# Designing a nanobody against hydrogenase assembly protein HypC

Target, HypC: MCLAVPMKVIEIDGNQAKVEMGGTMRTVGLDIIDPLPKVGDYVIVHAGFVINIIDEAEAQVILQDFQQMFGDDYEALI

Starting nanobody, numbered sequentially along the chain: QVQLQESGGGLVQAGGSLRLSCAASGSIDRIYAGGWYRQAPGKQREFVAISISRVTNSAGSVKGRFTISRDNAKNTVYLQMNSLEPEDTAVYYCNVEGRRGEYWGQGTQVTVSA

Computed backbone of the complex, before any changes:
Amino acid sequence: MCLAVPMKVIEIDGNQAKVEMGGTMRTVGLDIIDPLPKVGDYVIVHAGFVINIIDEAEAQVILQDFQQMFGDDYEALI
Amino acid sequence: QVQLQESGGGLVQAGGSLRLSCAASGSIDRIYAGGWYRQAPGKQREFVAISISRVTNSAGSVKGRFTISRDNAKNTVYLQMNSLEPEDTAVYYCNVEGRRGEYWGQGTQVTVSA
Repeated sequence: MCLAVPMKVIEIDGNQAKVEMGGTMRTVGLDIIDPLPKVGDYVIVHAGFVINIIDEAEAQVILQDFQQMFGDDYEALI
Repeated sequence: QVQLQESGGGLVQAGGSLRLSCAASGSIDRIYAGGWYRQAPGKQREFVAISISRVTNSAGSVKGRFTISRDNAKNTVYLQMNSLEPEDTAVYYCNVEGRRGEYWGQGTQVTVSA
């Protein structure tokens, strides 16, 4: 399981968000991030909380390196 | 088995600097991500900084003062801490993620005196 994978915000509900990467969805906390993300933003999730907002270019870089390191198995690590 | 060796902590006066190091040894292939977290007495562990791939980030409270970096050839993660304040006093924990999983250090004490 990889804790620091970029995910896309699909829905925001109060201090929680639904995020998605590679067909996997999670509900994560927004308790420690300011300013809050918006739907469509890419975020870094760690320990069940959003810790940062990143742009799409940064997210793609991280995902490329993740895929190179883990290959086809990266879906099982998310 | 992977072992993390943290070093560089200690006592420093406010306004001073410290550089923390976290060296991974053992059967680690490649570090994907490295990060630092901290825990002050009576408080929850909090995020400080993370380096993922070629991207870095830090908590708002330390942004501009702390810089995370990595030396992949040495499997080592660093945290350069400048302009230290008494509120930075905590045990600092290294976190490393590689192909075989996630690892945590045992922690290093940083104490900042007024």

All structures and changes in binding described here come from computation, and none is an experimental measurement.

## Candidate 1

Where is Arg99Gly, in the binder's CDR3, predicted to land relative to the parent, the leading design at each step?

Result: On par. The edit removes a long, positive side chain, but neither version settles reliably on the target, so there are no contacts to compare. The starting design remains the parent.

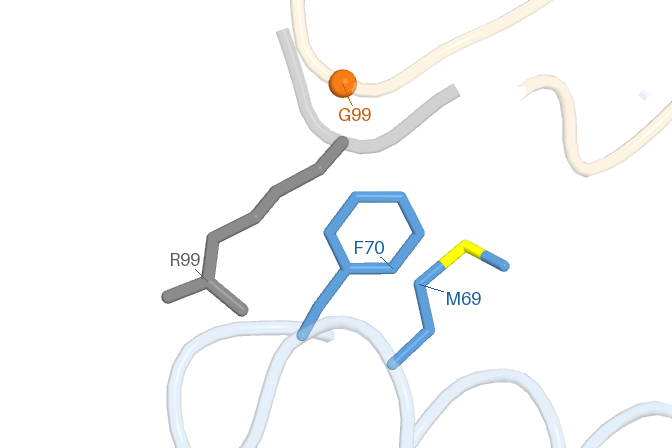
Arg99Gly with target Met69 and Phe70, showing the old side chain in gray, the new residue in orange and the target in blue. Throughout, dashed lines are the polar contacts of just the one model drawn; the text follows the consensus of the predictions, so the two can differ.

## Candidate 2

How does Ile31Val, in CDR1, rate as a change to predicted binding?

Result: Neutral, most likely. The side chain stays branched and nonpolar while losing one carbon. The binder's placement remains uncertain, and Ile31 stays.

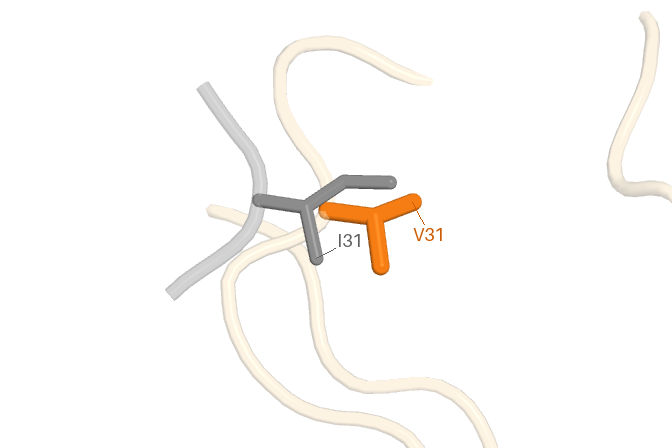
Ile31Val, with no target residue near enough to draw.

## Candidate 3

Is the computed effect of Ile52Val, in CDR2, on affinity enhancing, neutral or detrimental?

Result: Neutral. The same trimming in another loop also leaves the complex poorly defined, so the edit is set aside.

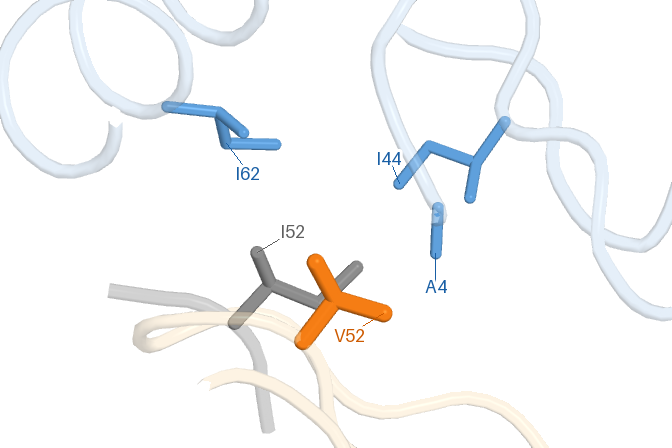
Ile52Val with target Ala4, Ile44 and Ile62.

## Candidate 4

What is the call on Val55Ile, in CDR2: keep, cut or indifferent?

Result: Indifferent; predicted binding is flat. An extra carbon gives the binder no dependable position on HypC, and Val55 stays.

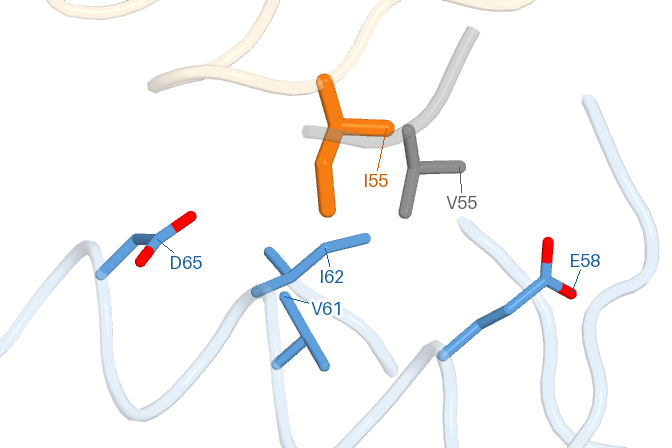
Val55Ile with target Glu58, Val61, Ile62 and Asp65.

## Candidate 5

Would Tyr32Phe, in CDR1, be a gain or a loss for predicted binding?

Result: Neither one. The ring remains and the hydroxyl goes. Since neither version docks convincingly, the tie says little about what the hydroxyl could do in a settled interface. Tyr32 stays.

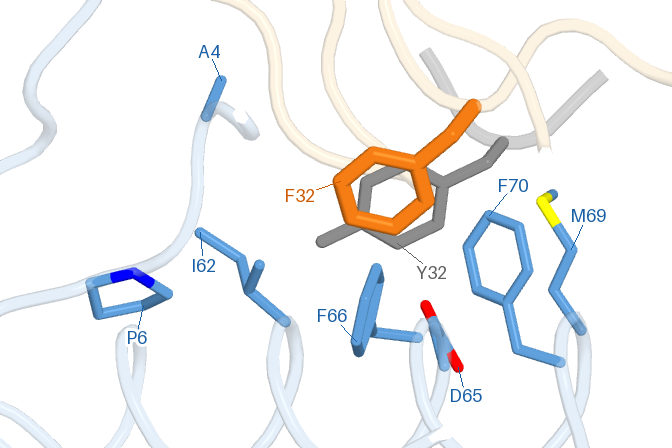
Tyr32Phe with target residues including Ala4, Phe66, Met69 and Phe70.

## Candidate 6

Where is Gly98Thr, in CDR3, predicted to land relative to the parent?

Result: Above it. The binder now takes up a defined position, in which Thr98 just grazes target Phe70. So light a contact hardly explains the gain. Threonine allows fewer backbone shapes than glycine and may hold CDR3 in a useful conformation. This candidate becomes the parent.

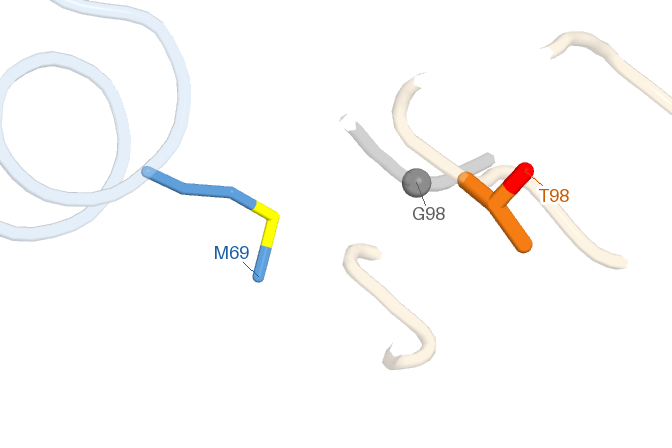
Gly98Thr with target Met69.

## Candidate 7

How does Ala59Leu, in CDR2, rate as a change to predicted binding?

Result: Harmful, most likely. Binder Ala59 has no lasting contact with the target, yet with leucine the docking becomes uncertain. The contacts offer no explanation, though the added bulk might disturb the binder's own loop. Ala59 stays.

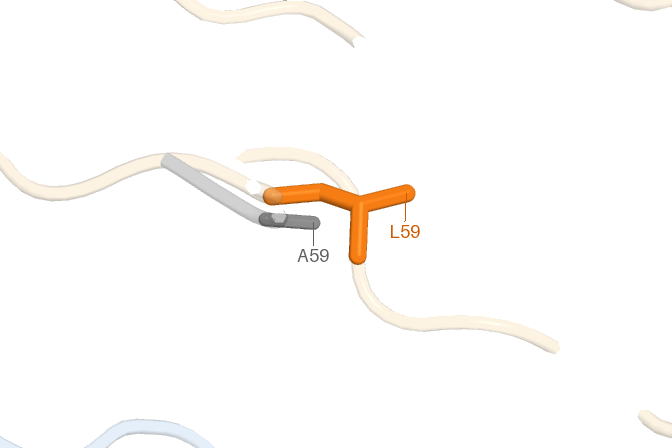
Ala59Leu, with no target residue within drawing range.

## Candidate 8

Is the computed effect of Glu97Asp, in CDR3, on affinity enhancing, neutral or detrimental?

Result: Detrimental. Binder Glu97 rests against target Leu3 and hydrogen-bonds to both the Ala4 backbone and His46, bridging the target's N-terminal loop and a strand. With aspartate, the binder loses its defined placement. The charge is the same, so the likely problem is reach, as the side chain is one carbon shorter. Glu97 stays.

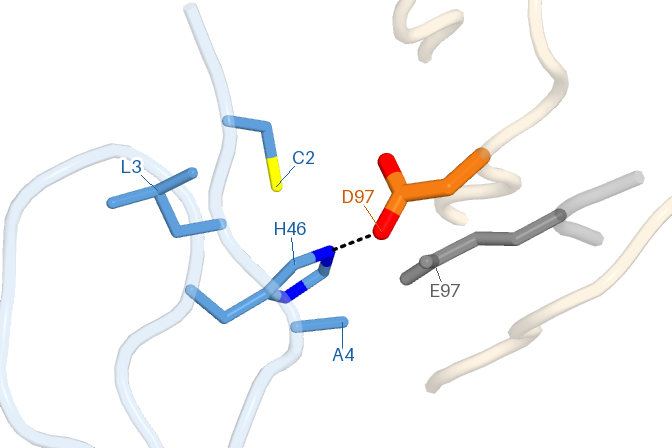
Glu97Asp with target Cys2, Leu3, Ala4 and His46.

## Candidate 9

What is the call on Tyr32Gly, in CDR1: keep, cut or indifferent?

Result: Cut; predicted binding worsens. In the parent, Tyr32 lies against the target's helical Phe66, Met69 and Phe70 and hydrogen-bonds to the backbone of target Ala4. Tyrosine suits this spot, offering a ring to the nonpolar patch and a hydroxyl to the backbone. Glycine supplies neither, which probably explains why the complex is no longer well defined.

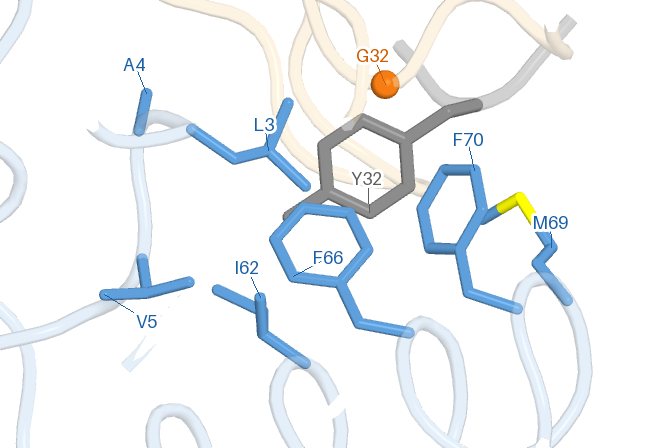
Tyr32Gly with target residues including Ala4, Phe66, Met69 and Phe70.

## Candidate 10

Would Ile31Arg, in CDR1, be a gain or a loss for predicted binding?

Result: A large loss. Binder Ile31 only brushes target Met69, yet arginine leaves the binder without a reliable placement. That small contact cannot account for so much. A long, charged side chain may unsettle the loop that presents binder Tyr32. Ile31 stays.

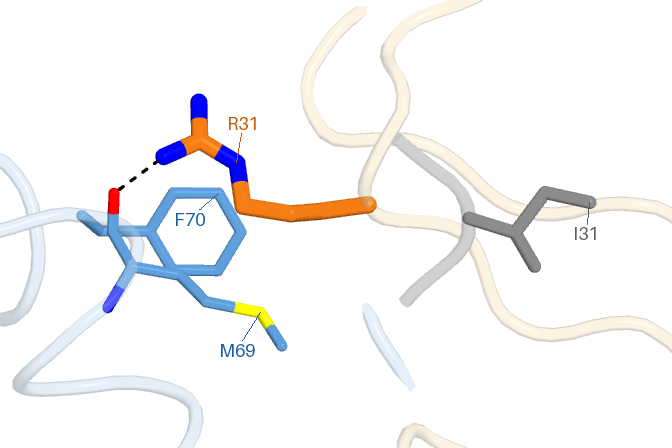
Ile31Arg with target Met69 and Phe70.

## Candidate 11

Where is Asn57Val, in CDR2, predicted to land relative to the parent?

Result: Above it. Binder Asn57 touches and hydrogen-bonds to Asn52 on a target strand, whereas valine keeps only the touch. Binder Ser53 also loses its hydrogen bond to target Asp65. The improvement despite these losses suggests that a compact nonpolar group fits this site better than an amide, which is costly to strip of water. Val57 is carried forward.

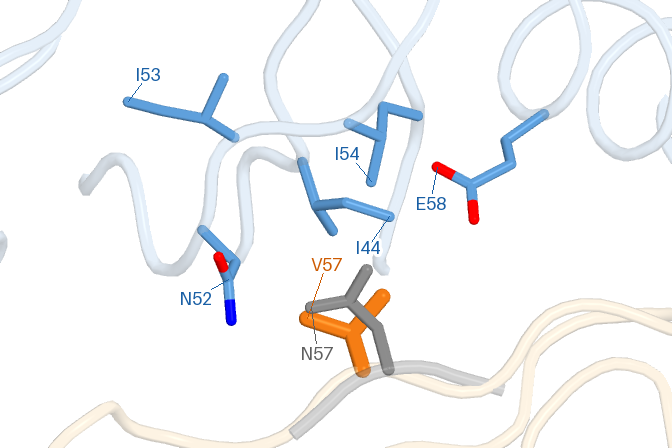
Asn57Val with target residues including Ile44, Asn52 and Ile54.

## Candidate 12

How does Ser53Arg, in CDR2, rate as a change to predicted binding?

Result: Very harmful, most likely. Binder Ser53 sits against the target's helical Ile62 and Asp65. Arginine could in principle pair with that aspartate, but the docking instead becomes uncertain. There is probably too little room for it so close to the helix. The edit is dropped.

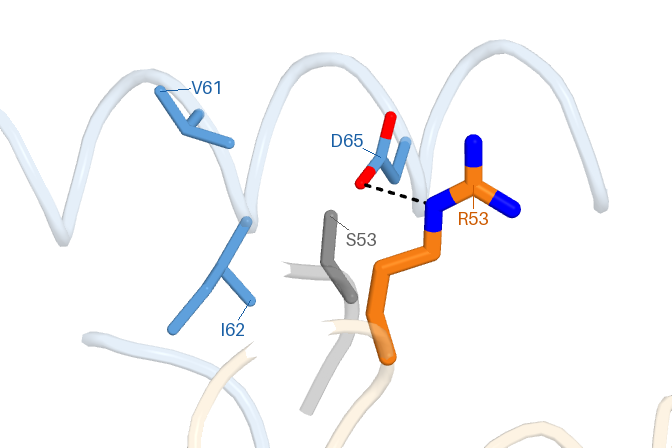
Ser53Arg with target Val61, Ile62 and Asp65.

## Candidate 13

Is the computed effect of Ile31Asn, in CDR1, on affinity enhancing, neutral or detrimental?

Result: Detrimental. Asparagine gives up isoleucine's light touch on target Met69, and its neighbors suffer too. Binder Arg30 leaves Met69, while binder Tyr32 loses both its hydrogen bond to the target's Ala4 backbone and its contact with Ile62. Target Asp65 gains a hydrogen bond from binder Ser53 and a salt bridge from binder Arg54, but these apparently do not compensate.

With arginine and asparagine both faring badly, and valine tying before the binder had settled, a branched nonpolar residue here may help support CDR1. Ile31 stays.

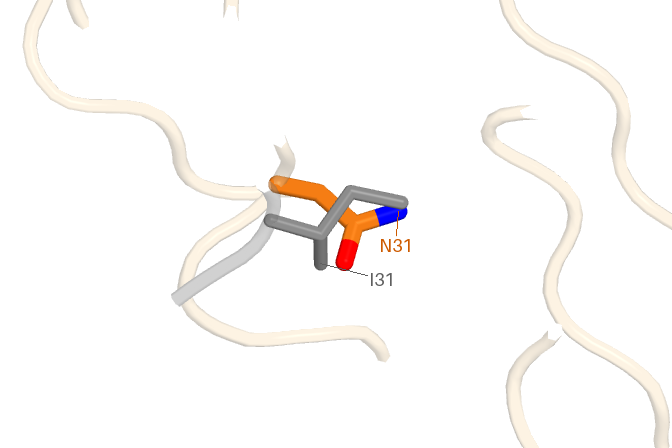
Ile31Asn, with no target residue close enough to show.

## Candidate 14

What is the call on Ser53Ala, in CDR2: keep, cut or indifferent?

Result: Keep; predicted binding improves. Serine touches target Ile62 and Asp65, alanine touches only Asp65, and binder Tyr32 also loses contact with Ile62. The gain is therefore not explained by added contacts. In the parent, Ser53 no longer hydrogen-bonds to Asp65, so removing its hydroxyl may avoid burying an unpaired polar group. Together with the arginine result, this suggests a tight site that prefers a small residue. Ala53 joins the parent.

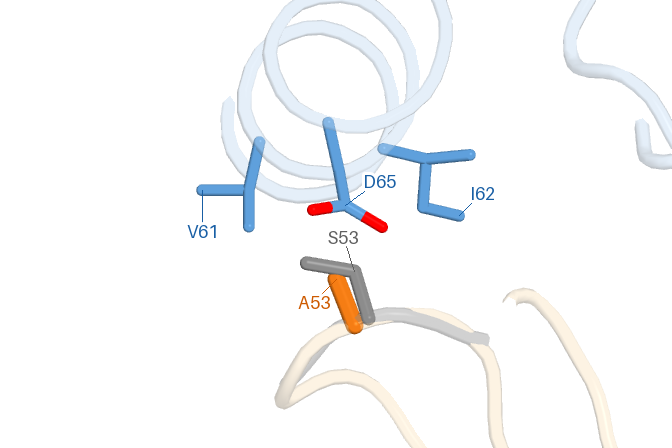
Ser53Ala with target Val61, Ile62 and Asp65.

## Candidate 15

Would Asn95Ile, at the base of CDR3, be a gain or a loss for predicted binding?

Result: A gain. Both side chains make only glancing contact with target His46, and the differences appear elsewhere. Binder Val57 now meets target Ile44, and binder Arg99 hydrogen-bonds to the backbone of target Met69, while framework Phe47 loses contact with target Asn52. Isoleucine favors an extended backbone and may firm up the foot of the loop, adjusting how the binder sits. Ile95 is carried forward.

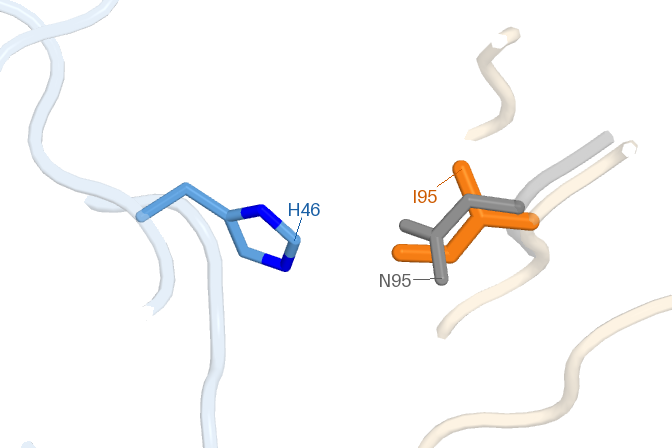
Asn95Ile with target His46.

## Candidate 16

Where is Glu97Leu, in CDR3, predicted to land relative to the parent?

Result: Far below it. Leucine rests against target Leu3 and Ala4 but cannot form glutamate's hydrogen bonds to the Ala4 backbone and His46. Binder Arg99 also loses its hydrogen bond and other contact with target Met69. New contacts from binder Tyr32 to target Ala4, and from Arg99 to target Phe70, do not make up the difference. Aspartate keeps the charge and leucine offers nonpolar bulk, yet both fall short, so the site appears to need hydrogen-bond acceptors at glutamate's reach. Glu97 stays.

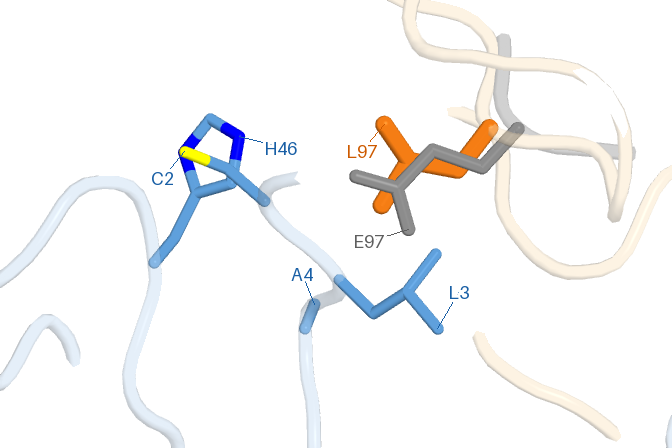
Glu97Leu with target Cys2, Leu3, Ala4 and His46.

## The final design and what HypC wants

The best design is Candidate 15, which carries Ser53Ala/Asn57Val/Asn95Ile/Gly98Thr. It is predicted to bind far better than the start, with a confidently modelled interface.

Final nanobody: QVQLQESGGGLVQAGGSLRLSCAASGSIDRIYAGGWYRQAPGKQREFVAISIARVTVSAGSVKGRFTISRDNAKNTVYLQMNSLEPEDTAVYYCIVETRRGEYWGQGTQVTVSA

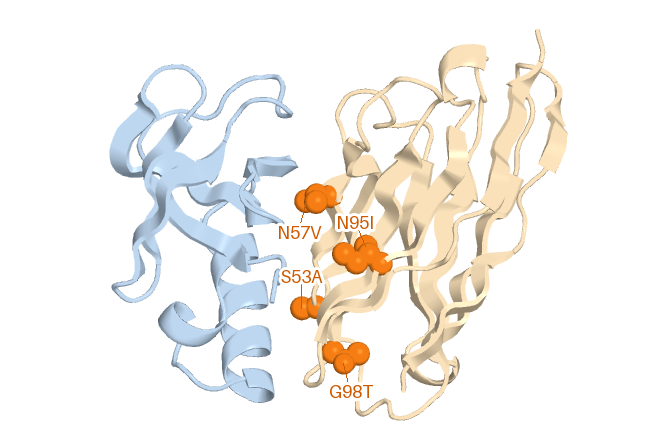
The whole final complex, with HypC in pale blue, the binder in pale orange and the side chains that differ from the start as orange spheres.

The predictions favor two anchors on the binder. One is glutamate at 97, hydrogen-bonding to the target's Ala4 backbone and His46, with binder Tyr37 and Glu102 also bonding to that histidine. The other is a large aromatic residue at 32, here tyrosine, covering target Phe66, Met69 and Phe70 while reaching the Ala4 backbone. Beside it, binder Arg30 forms a salt bridge with target Asp65, and binder Arg99 hydrogen-bonds to the target's Met69 backbone, though neither arginine is tested in a settled complex.

In CDR2, the predictions favor compact nonpolar side chains: alanine at 53 against target Asp65, and valine at 57 against target Ile44 and Asn52. Binder Ile52 meets target Ala4, Ile44 and Ile62, and binder Val55 lies along target Glu58, Val61 and Ile62. Branched residues with little direct contact also seem to matter, namely the binder's Ile31, Ile95 and Thr98, perhaps because they shape the loops.

The changes to avoid in the binder are shortening Glu97 or making it nonpolar, removing the side chain at 32, placing a polar or charged residue at 31, and adding bulk such as arginine at 53 or leucine at 59.